# A minibinder for an isoprenylcysteine carboxyl methyltransferase family protein

Target sequence: MNRYGVLIGLVAAERLAELAVARRNRAWARRNGGVEHGRRHYPLIAAAHAGLLGGALLEARLGRSRFVPPLGWPMLAVALSAQALRWWCIASLGKRWNTRVIVVPGMPLVERGPYRRLRHPNYVAVVAEGVALPLVHTAWRTSLLFTAANLCLLRLRIRVENEALGHTGTAETRPQQGSVGRSAAGARG

Starting binder, the initial working design: DEAVVALIAAQFSEMIEDVEDDIEEVKEEIDEAGPDEREELEKELKEFKELKKQNQILRKRFIAAFQ

Structure prediction before any mutation:
Amino acid sequence: MNRYGVLIGLVAAERLAELAVARRNRAWARRNGGVEHGRRHYPLIAAAHAGLLGGALLEARLGRSRFVPPLGWPMLAVALSAQALRWWCIASLGKRWNTRVIVVPGMPLVERGPYRRLRHPNYVAVVAEGVALPLVHTAWRTSLLFTAANLCLLRLRIRVENEALGHTGTAETRPQQGSVGRSAAGARG
Amino acid sequence: DEAVVALIAAQFSEMIEDVEDDIEEVKEEIDEAGPDEREELEKELKEFKELKKQNQILRKRFIAAFQ
Repeated sequence: MNRYGVLIGLVAAERLAELAVARRNRAWARRNGGVEHGRRHYPLIAAAHAGLLGGALLEARLGRSRFVPPLGWPMLAVALSAQALRWWCIASLGKRWNTRVIVVPGMPLVERGPYRRLRHPNYVAVVAEGVALPLVHTAWRTSLLFTAANLCLLRLRIRVENEALGHTGTAETRPQQGSVGRSAAGARG
Repeated sequence: DEAVVALIAAQFSEMIEDVEDDIEEVKEEIDEAGPDEREELEKELKEFKELKKQNQILRKRFIAAFQ
């Protein structure tokens, strides 16, 4: 129990650090003319992430879920890999990374790191973490509920992203929009 | 442990603060809005206020579960 609590605490602390980075990057995006899209949906995404951590702890402590080594060790490996991928996405996007959907006009698409191979590596990381982190301690109810909610929210997020790209029309077509950057900015904080 | 519960409660607190910032932004936009935009912005403001309230309830319930 205490080991899983420490894991959840470390993830929670790391998430707070990510939120601080996102706030700094939001300020940068505003100074460069960034336009936020879909702000109405962001609080739901943030609540789901907080609920993931809270639910996993609740299920482990009150639901009497147990560490089962043949499940727990592979799920820990998946969660750590997902965290590494998330850090790679953050590093690759730099100041464009954000928890909100913010489009900065005139910025080229990011094609480095994981974005060379995937359109949405940050969404892959979020889904993998949401499935795996609760399952480290066999908190399957939290994993199921979060995954269902997350898939719905990602569908909304992708729709907002597509509409933001569709509204780039001017007298001239802009050469590059930061769609990859906006996708990474869509990673939940 | 108490530290872990506090860190998760801080997640909820950051979320509430973000919604408060959004509420202030929408209020400023309403002050500058013409008649065509005002109705939609007031609807958005109402939605944010409800989301803030729901998040405050969730934080309270989460903390209470570990007392």

Every structure and binding outcome here is computed, and none is measured.

## The hydrophobic face and its charged neighbors

Variant 1 makes the binder replacements I8N and E29L. I8 rests against target L53, G54 and L57, while E29 forms a salt bridge with target R39. True or false: this variant should bind less tightly than the working design.

Prediction: True, far less tightly. No reliable bound arrangement emerges. Asparagine probably suits the nonpolar patch poorly, and leucine cannot pair with arginine's charge, but either could be responsible.

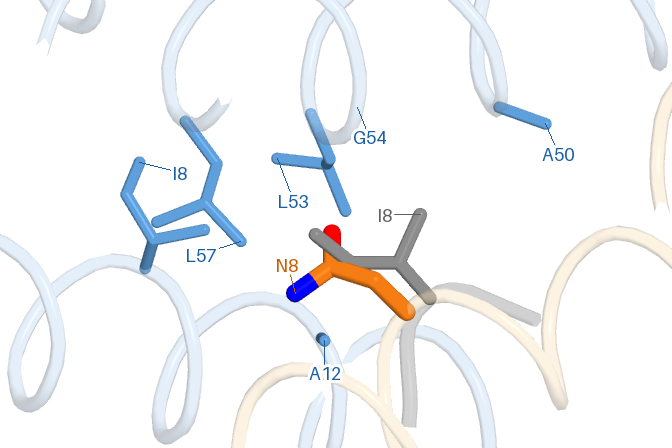
I8N near target L53, G54 and L57, with the old side chain gray, the new one orange and target residues blue. Only one of the repeated predictions is pictured each time, with dashes for its possible hydrogen bonds; the description keeps to bonds found in a majority of the models.

Variant 2 combines E14P and E47D. Binder E14 touches target L19 and pairs with R23; binder E47 pairs with target R40. Does the modelled binder hold on more or less avidly?

Prediction: Much less avidly, it seems, with no convincing placement. Proline removes a charge and likely disrupts the first helix, while aspartate has a shorter reach than glutamate.

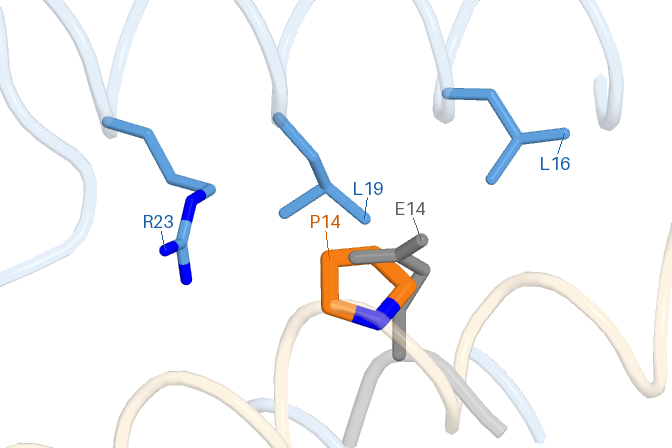
E14P with target L16, L19 and R23.

Variant 3 carries I8Y, E44H, F62I and F66W. Binder I8 meets target L53, G54 and L57; E44 pairs with target R39 and touches R40; F62 covers target G54; and F66 lies against target L57, L58 and R61. Statement: these replacements would impair recognition. True?

Prediction: True, severely, and the binder's position becomes uncertain. Larger rings at 8 and 66 may crowd the hydrophobic face, though none of the replacements is tested alone.

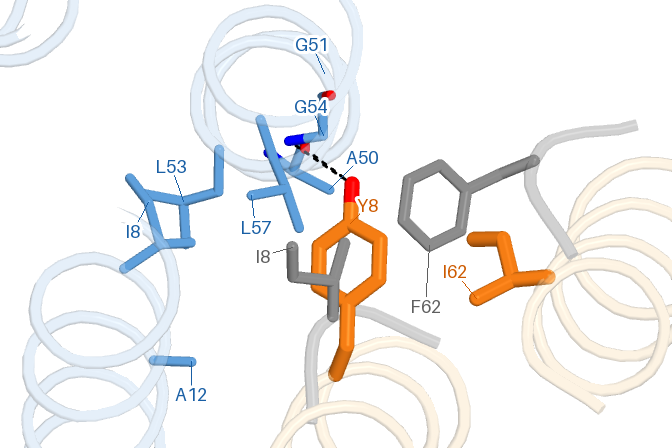
I8Y and F62I near target L53, G54 and L57.

## Around target R39 and P43

Variant 4 introduces D22I and F48Q. Binder D22 pairs with target R100 but sits near the like-charged E36. Binder F48 leans on target R39, R40 and P43. Does this compromise modelled binding?

Prediction: No, it roughly matches the working design, which stays unchanged. I22 nestles against target R39, Y42 and R100, Q48 hydrogen-bonds to the target R39 backbone, and binder E25 gains a salt bridge to target R100. The new interactions plausibly offset those lost.

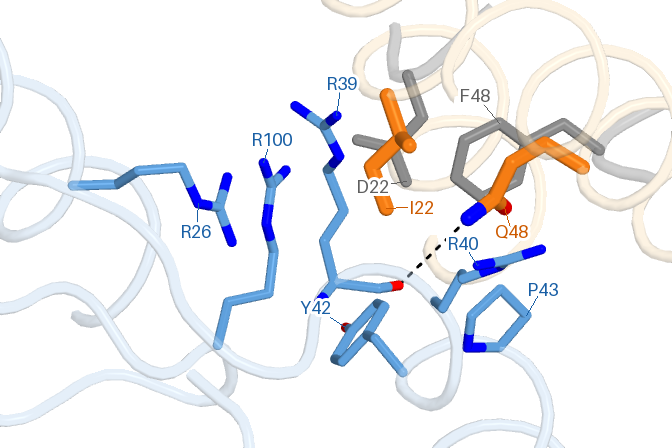
D22I and F48Q among target R39, Y42, P43 and R100.

Variant 5 has F12I and V19H, where binder F12 contacts target A50 and V19 contacts target P43. If only predicted improvements make the cut, does it qualify?

Prediction: It doesn't; binding goes down. H19 still meets target P43, but I12 only grazes target A50. Binder D22 gains contact with target R39, while Q11 and D18 lose target L53 and Y42, respectively. A small alanine may need a large partner to fill the space above it.

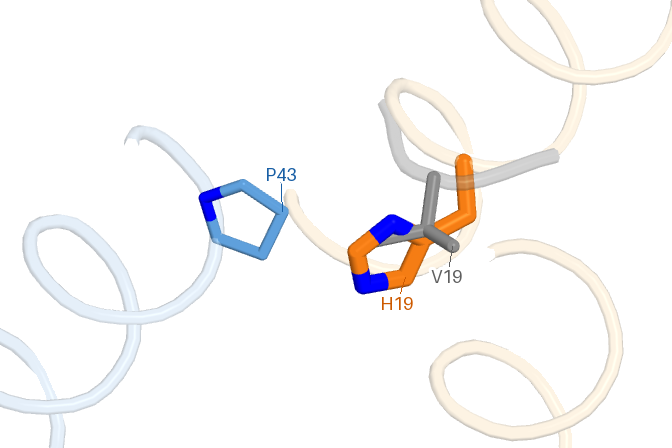
V19H beside target P43.

Variant 6 pairs D22Q with E25D. Binder D22 forms a salt bridge with target R100, and E25 with target R30 and R39; both lie near target E36. True or false: the variant should bind less tightly.

Prediction: True, it binds less tightly. Q22 touches target R39, and binder D18 picks up target R100, but D25 has no lasting contact. Since position 22 loses its charge without net cost in variant 4, the shortened reach at 25 is the likelier cause.

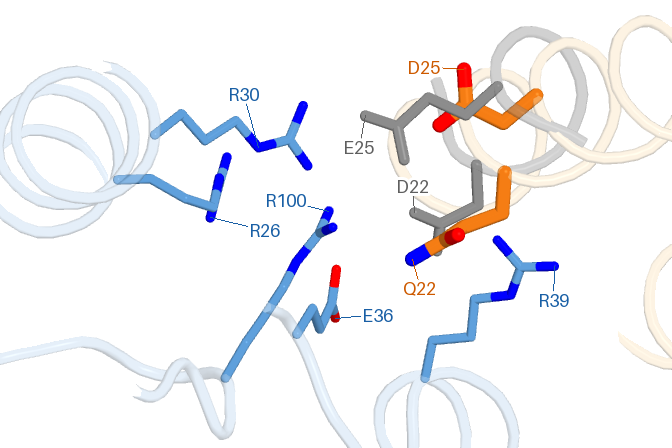
D22Q and E25D near target R30, E36, R39 and R100.

Variant 7 makes K43E and N55Y. Binder K43 has no persistent target contact, and N55 just brushes target A47. Is modelled binding more or less avid?

Prediction: More avid, it seems, and this becomes the working design. Y55 lies against target P43 and A47 and hydrogen-bonds to the P43 backbone. Binder I8 and D22 also gain contact with target I8 and R39, respectively. E43 remains unengaged, so tyrosine's reach and hydroxyl probably explain the gain, although a charge effect is possible.

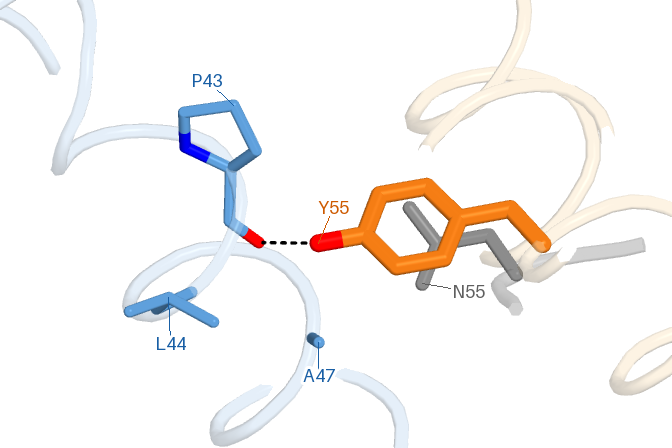
N55Y with target P43, L44 and A47.

## The first helix and its neighboring contacts

Variant 8 combines I8E and F12A. Binder I8 now contacts target I8, L53, G54 and L57, while F12 covers target A50. Statement: recognition would be impaired. True?

Prediction: True, greatly. E8 retains only target L53, A12 loses steady contact, and binder Q11 slips off target L53. A new salt bridge from binder E17 to target R23 fails to compensate. Adding charge while removing bulk likely spoils this nonpolar patch.

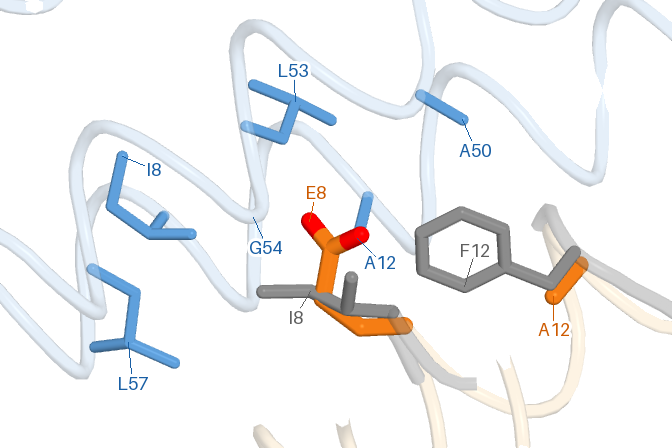
I8E and F12A near target I8, A50, L53 and L57.

Variant 9 brings V4H, A10W, M15W and E37H. Binder V4 touches target G9 and L57, A10 touches target L16, and M15 touches target A46 and A47; E37 has no regular partner. Does this compromise modelled binding?

Prediction: Yes, heavily, leaving no credible complex. Bulky rings may hold the helices apart, though no single replacement can be blamed.

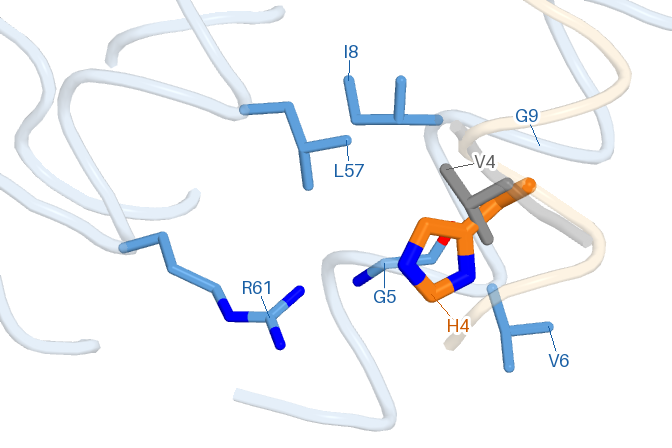
V4H near target G5, G9 and L57.

Variant 10 carries Q11L and E50L. Binder Q11 hydrogen-bonds to the target A12 backbone and touches L16 and L53; binder E50 makes no lasting contact. With room only for predicted improvements, does it qualify?

Prediction: It qualifies; binding goes up, and both replacements enter the working design. L11 fits against target A12, R15 and L16, while L50 stays unengaged and binder I8 loses target I8. Hydrophobic packing at 11 appears to outweigh the lost hydrogen bond, though L50 could help indirectly.

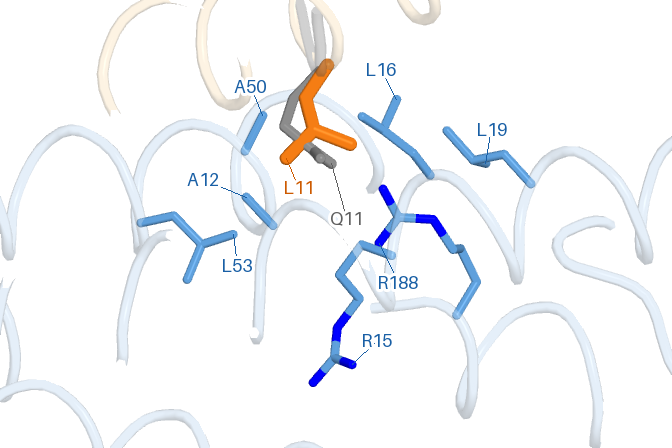
Q11L with target A12, R15, L16 and L53.

Variant 11 introduces D1W, V19F, E25D and E44D. Binder D1 pairs with target R61, V19 touches target P43, E25 pairs with target R30 and R39, and E44 engages target R39 and R40. True or false: it should bind less tightly.

Prediction: True, far less tightly, with no dependable placement. Removing one acid and shortening others probably weakens the arginine pairings, and F19 may add crowding.

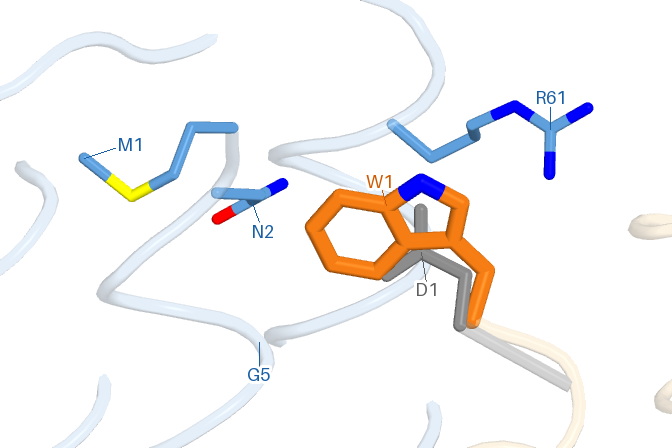
D1W near target M1, N2 and R61.

## Both ends of the interface

Variant 12 has E29V and F48E. Binder E29 pairs with target R39, and F48 lies across target R39, R40 and P43. Is modelled binding more or less avid?

Prediction: Much less avid, it seems. V29 loses steady contact and E48 only skims target R39. Binder D18 and V19 also part from target Y42 and P43, and D22 no longer sits near target E36. Glutamine at 48 is tolerated in variant 4, so the lost salt bridge or extra charge in an already acidic binder region may matter more than the missing ring.

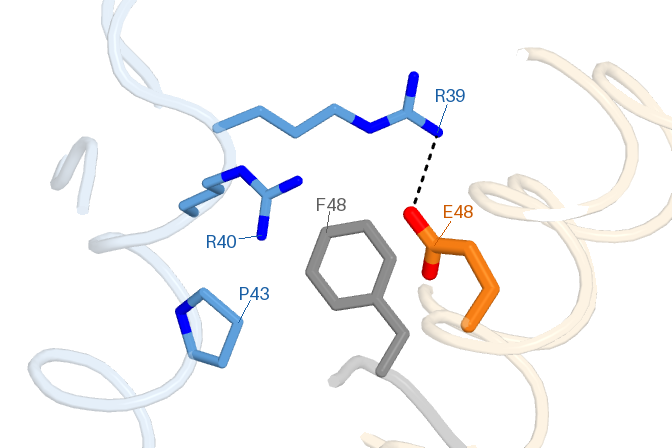
F48E with target R39, R40 and P43.

Variant 13 makes V4L and F66V. Binder V4 contacts target G5, I8, G9 and L57; F66 contacts target L57, L58 and R61. Statement: recognition would be impaired. True?

Prediction: True, it suffers. L4 loses target G9, binder I8 loses target L53, and V66 offers only a backbone hydrogen bond to target R61. Binder A65 gains target L58, and E14 a backbone hydrogen bond to target R23, but these apparently cannot replace the ring's coverage.

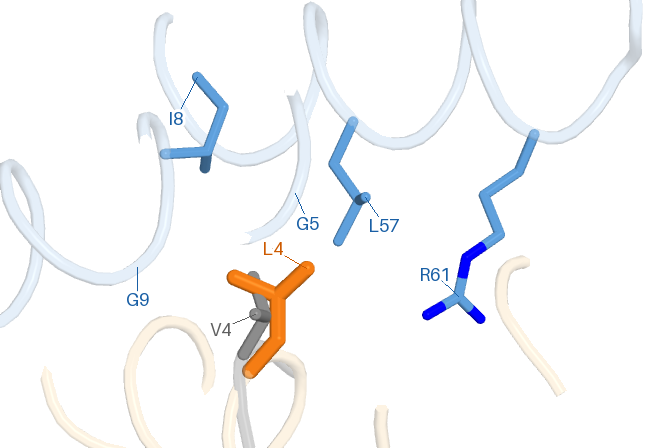
V4L near target G5, I8, G9 and L57.

Variant 14 combines L11F and L41Y. Binder L11 meets target A12, R15 and L16, while L41 lightly touches target R39. Does this compromise modelled binding?

Prediction: Yes, it does. F11 reaches target R15, L16, L19, H49 and A50, while Y41 remains peripheral. Binder M15 gains target A50 and D18 loses target Y42. The broader contacts don't explain the decline; the ring may simply be too bulky.

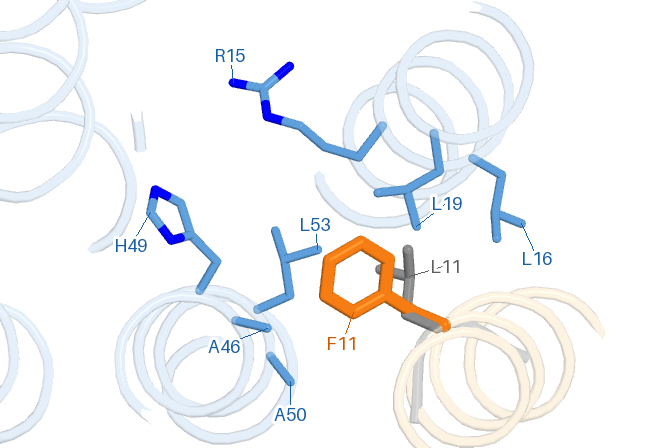
L11F among target R15, L16, L19, H49 and A50.

Variant 15 carries A3F, V4G, L7Q and L51Q. Binder A3 has no steady partner, V4 meets target G5, I8, G9 and L57, L7 meets target G9 and A13, and L51 meets target P43. If only predicted gains count, does it qualify?

Prediction: It qualifies; binding goes up, making this the working design. F3 covers target G9 and L10, G4 makes only glancing contacts, and Q7 and Q51 keep target G9 and P43, respectively. Binder I8 regains target I8, L11 trades target A12 and R15 for A50, and E14 replaces A10 against target L16. Moving bulk from position 4 to 3 may seat the helix better, but the credit cannot be divided.

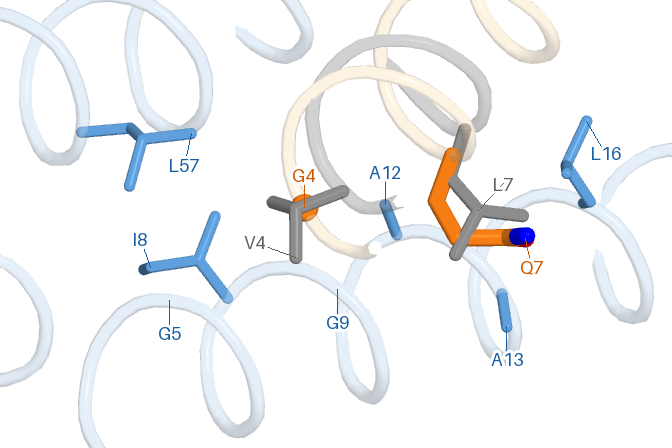
V4G and L7Q near target G5, G9, A13 and L57.

Variant 16 introduces F3R and F66N. Binder F3 covers target G9 and L10, and F66 covers target L57, L58 and R61. True or false: it should bind less tightly.

Prediction: True, by a wide margin. R3 just grazes target M1, and binder I8 loses target I8. N66 touches and hydrogen-bonds to target R61 but leaves both leucines. Polar contacts seem a poor substitute for aromatic packing here.

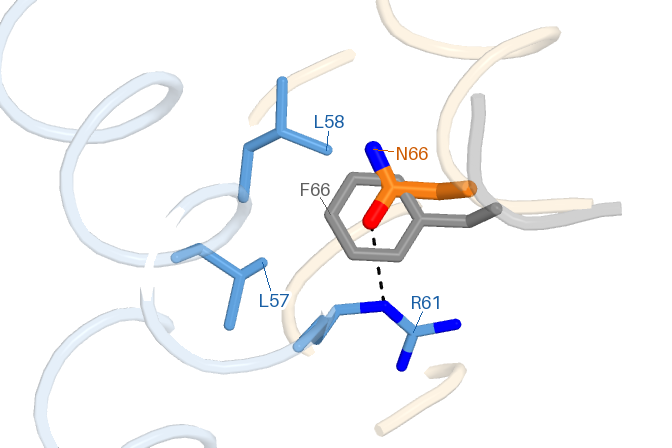
F66N with target L57, L58 and R61.

Variant 17 has L11K, M15T, E17Q and F48Y. Binder L11 contacts target L16 and A50, M15 contacts target A46 and A50, E17 brushes target R23, and F48 rests on target R39, R40 and P43. Is modelled binding more or less avid?

Prediction: Far less avid, it seems, with no trustworthy bound arrangement. A charge at 11 and a short polar side chain at 15 plausibly disrupt the hydrophobic center, though neither is isolated.

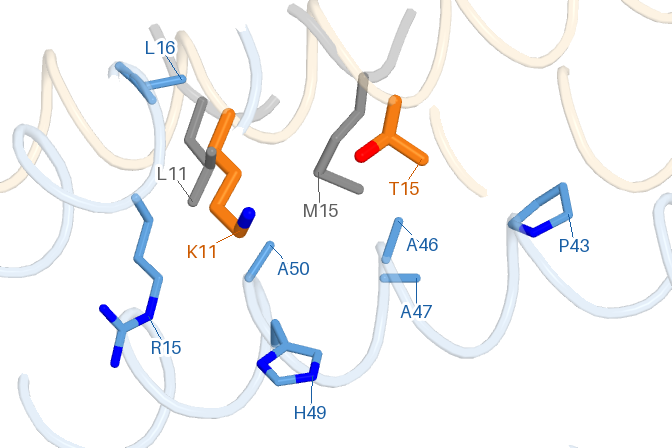
L11K and M15T near target L16, A46 and A50.

## What the target wants

The best design is variant 15, which also carries the replacements from variants 7 and 10. It has a confidently modelled interface and is predicted to bind far better than the start.

Final sequence: DEFGVAQIAALFSEMIEDVEDDIEEVKEEIDEAGPDEREELEEELKEFKLQKKQYQILRKRFIAAFQ

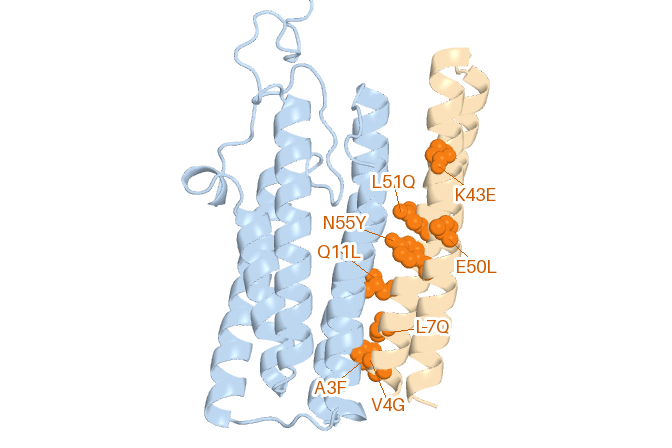
The final complex, with the target pale blue, the binder pale orange and side chains that differ from the start as orange spheres.

The predictions favor hydrophobic side chains along the target's nonpolar helices: binder F3 over target G9 and L10, I8 and F66 against the target L57 patch, and L11, F12 and M15 around target A50. Binder Y55 adds packing and a backbone hydrogen bond at target P43. Size appears to matter, with leucine favored at binder position 11 and little bulk at 4.

They also favor keeping binder acids opposite target arginines: E14, D18 and D21 facing R23, and E25, E29, E40, E44 and E47 facing the R30, R39 and R40 cluster. Binder positions 22 and 48 tolerate isoleucine and glutamine together.

Because the replacements come in groups, the cautions are inferences: avoid charge or crowding on the hydrophobic face, proline within the first helix, shortened glutamates, and loss of the rings at binder positions 3, 12 and 66.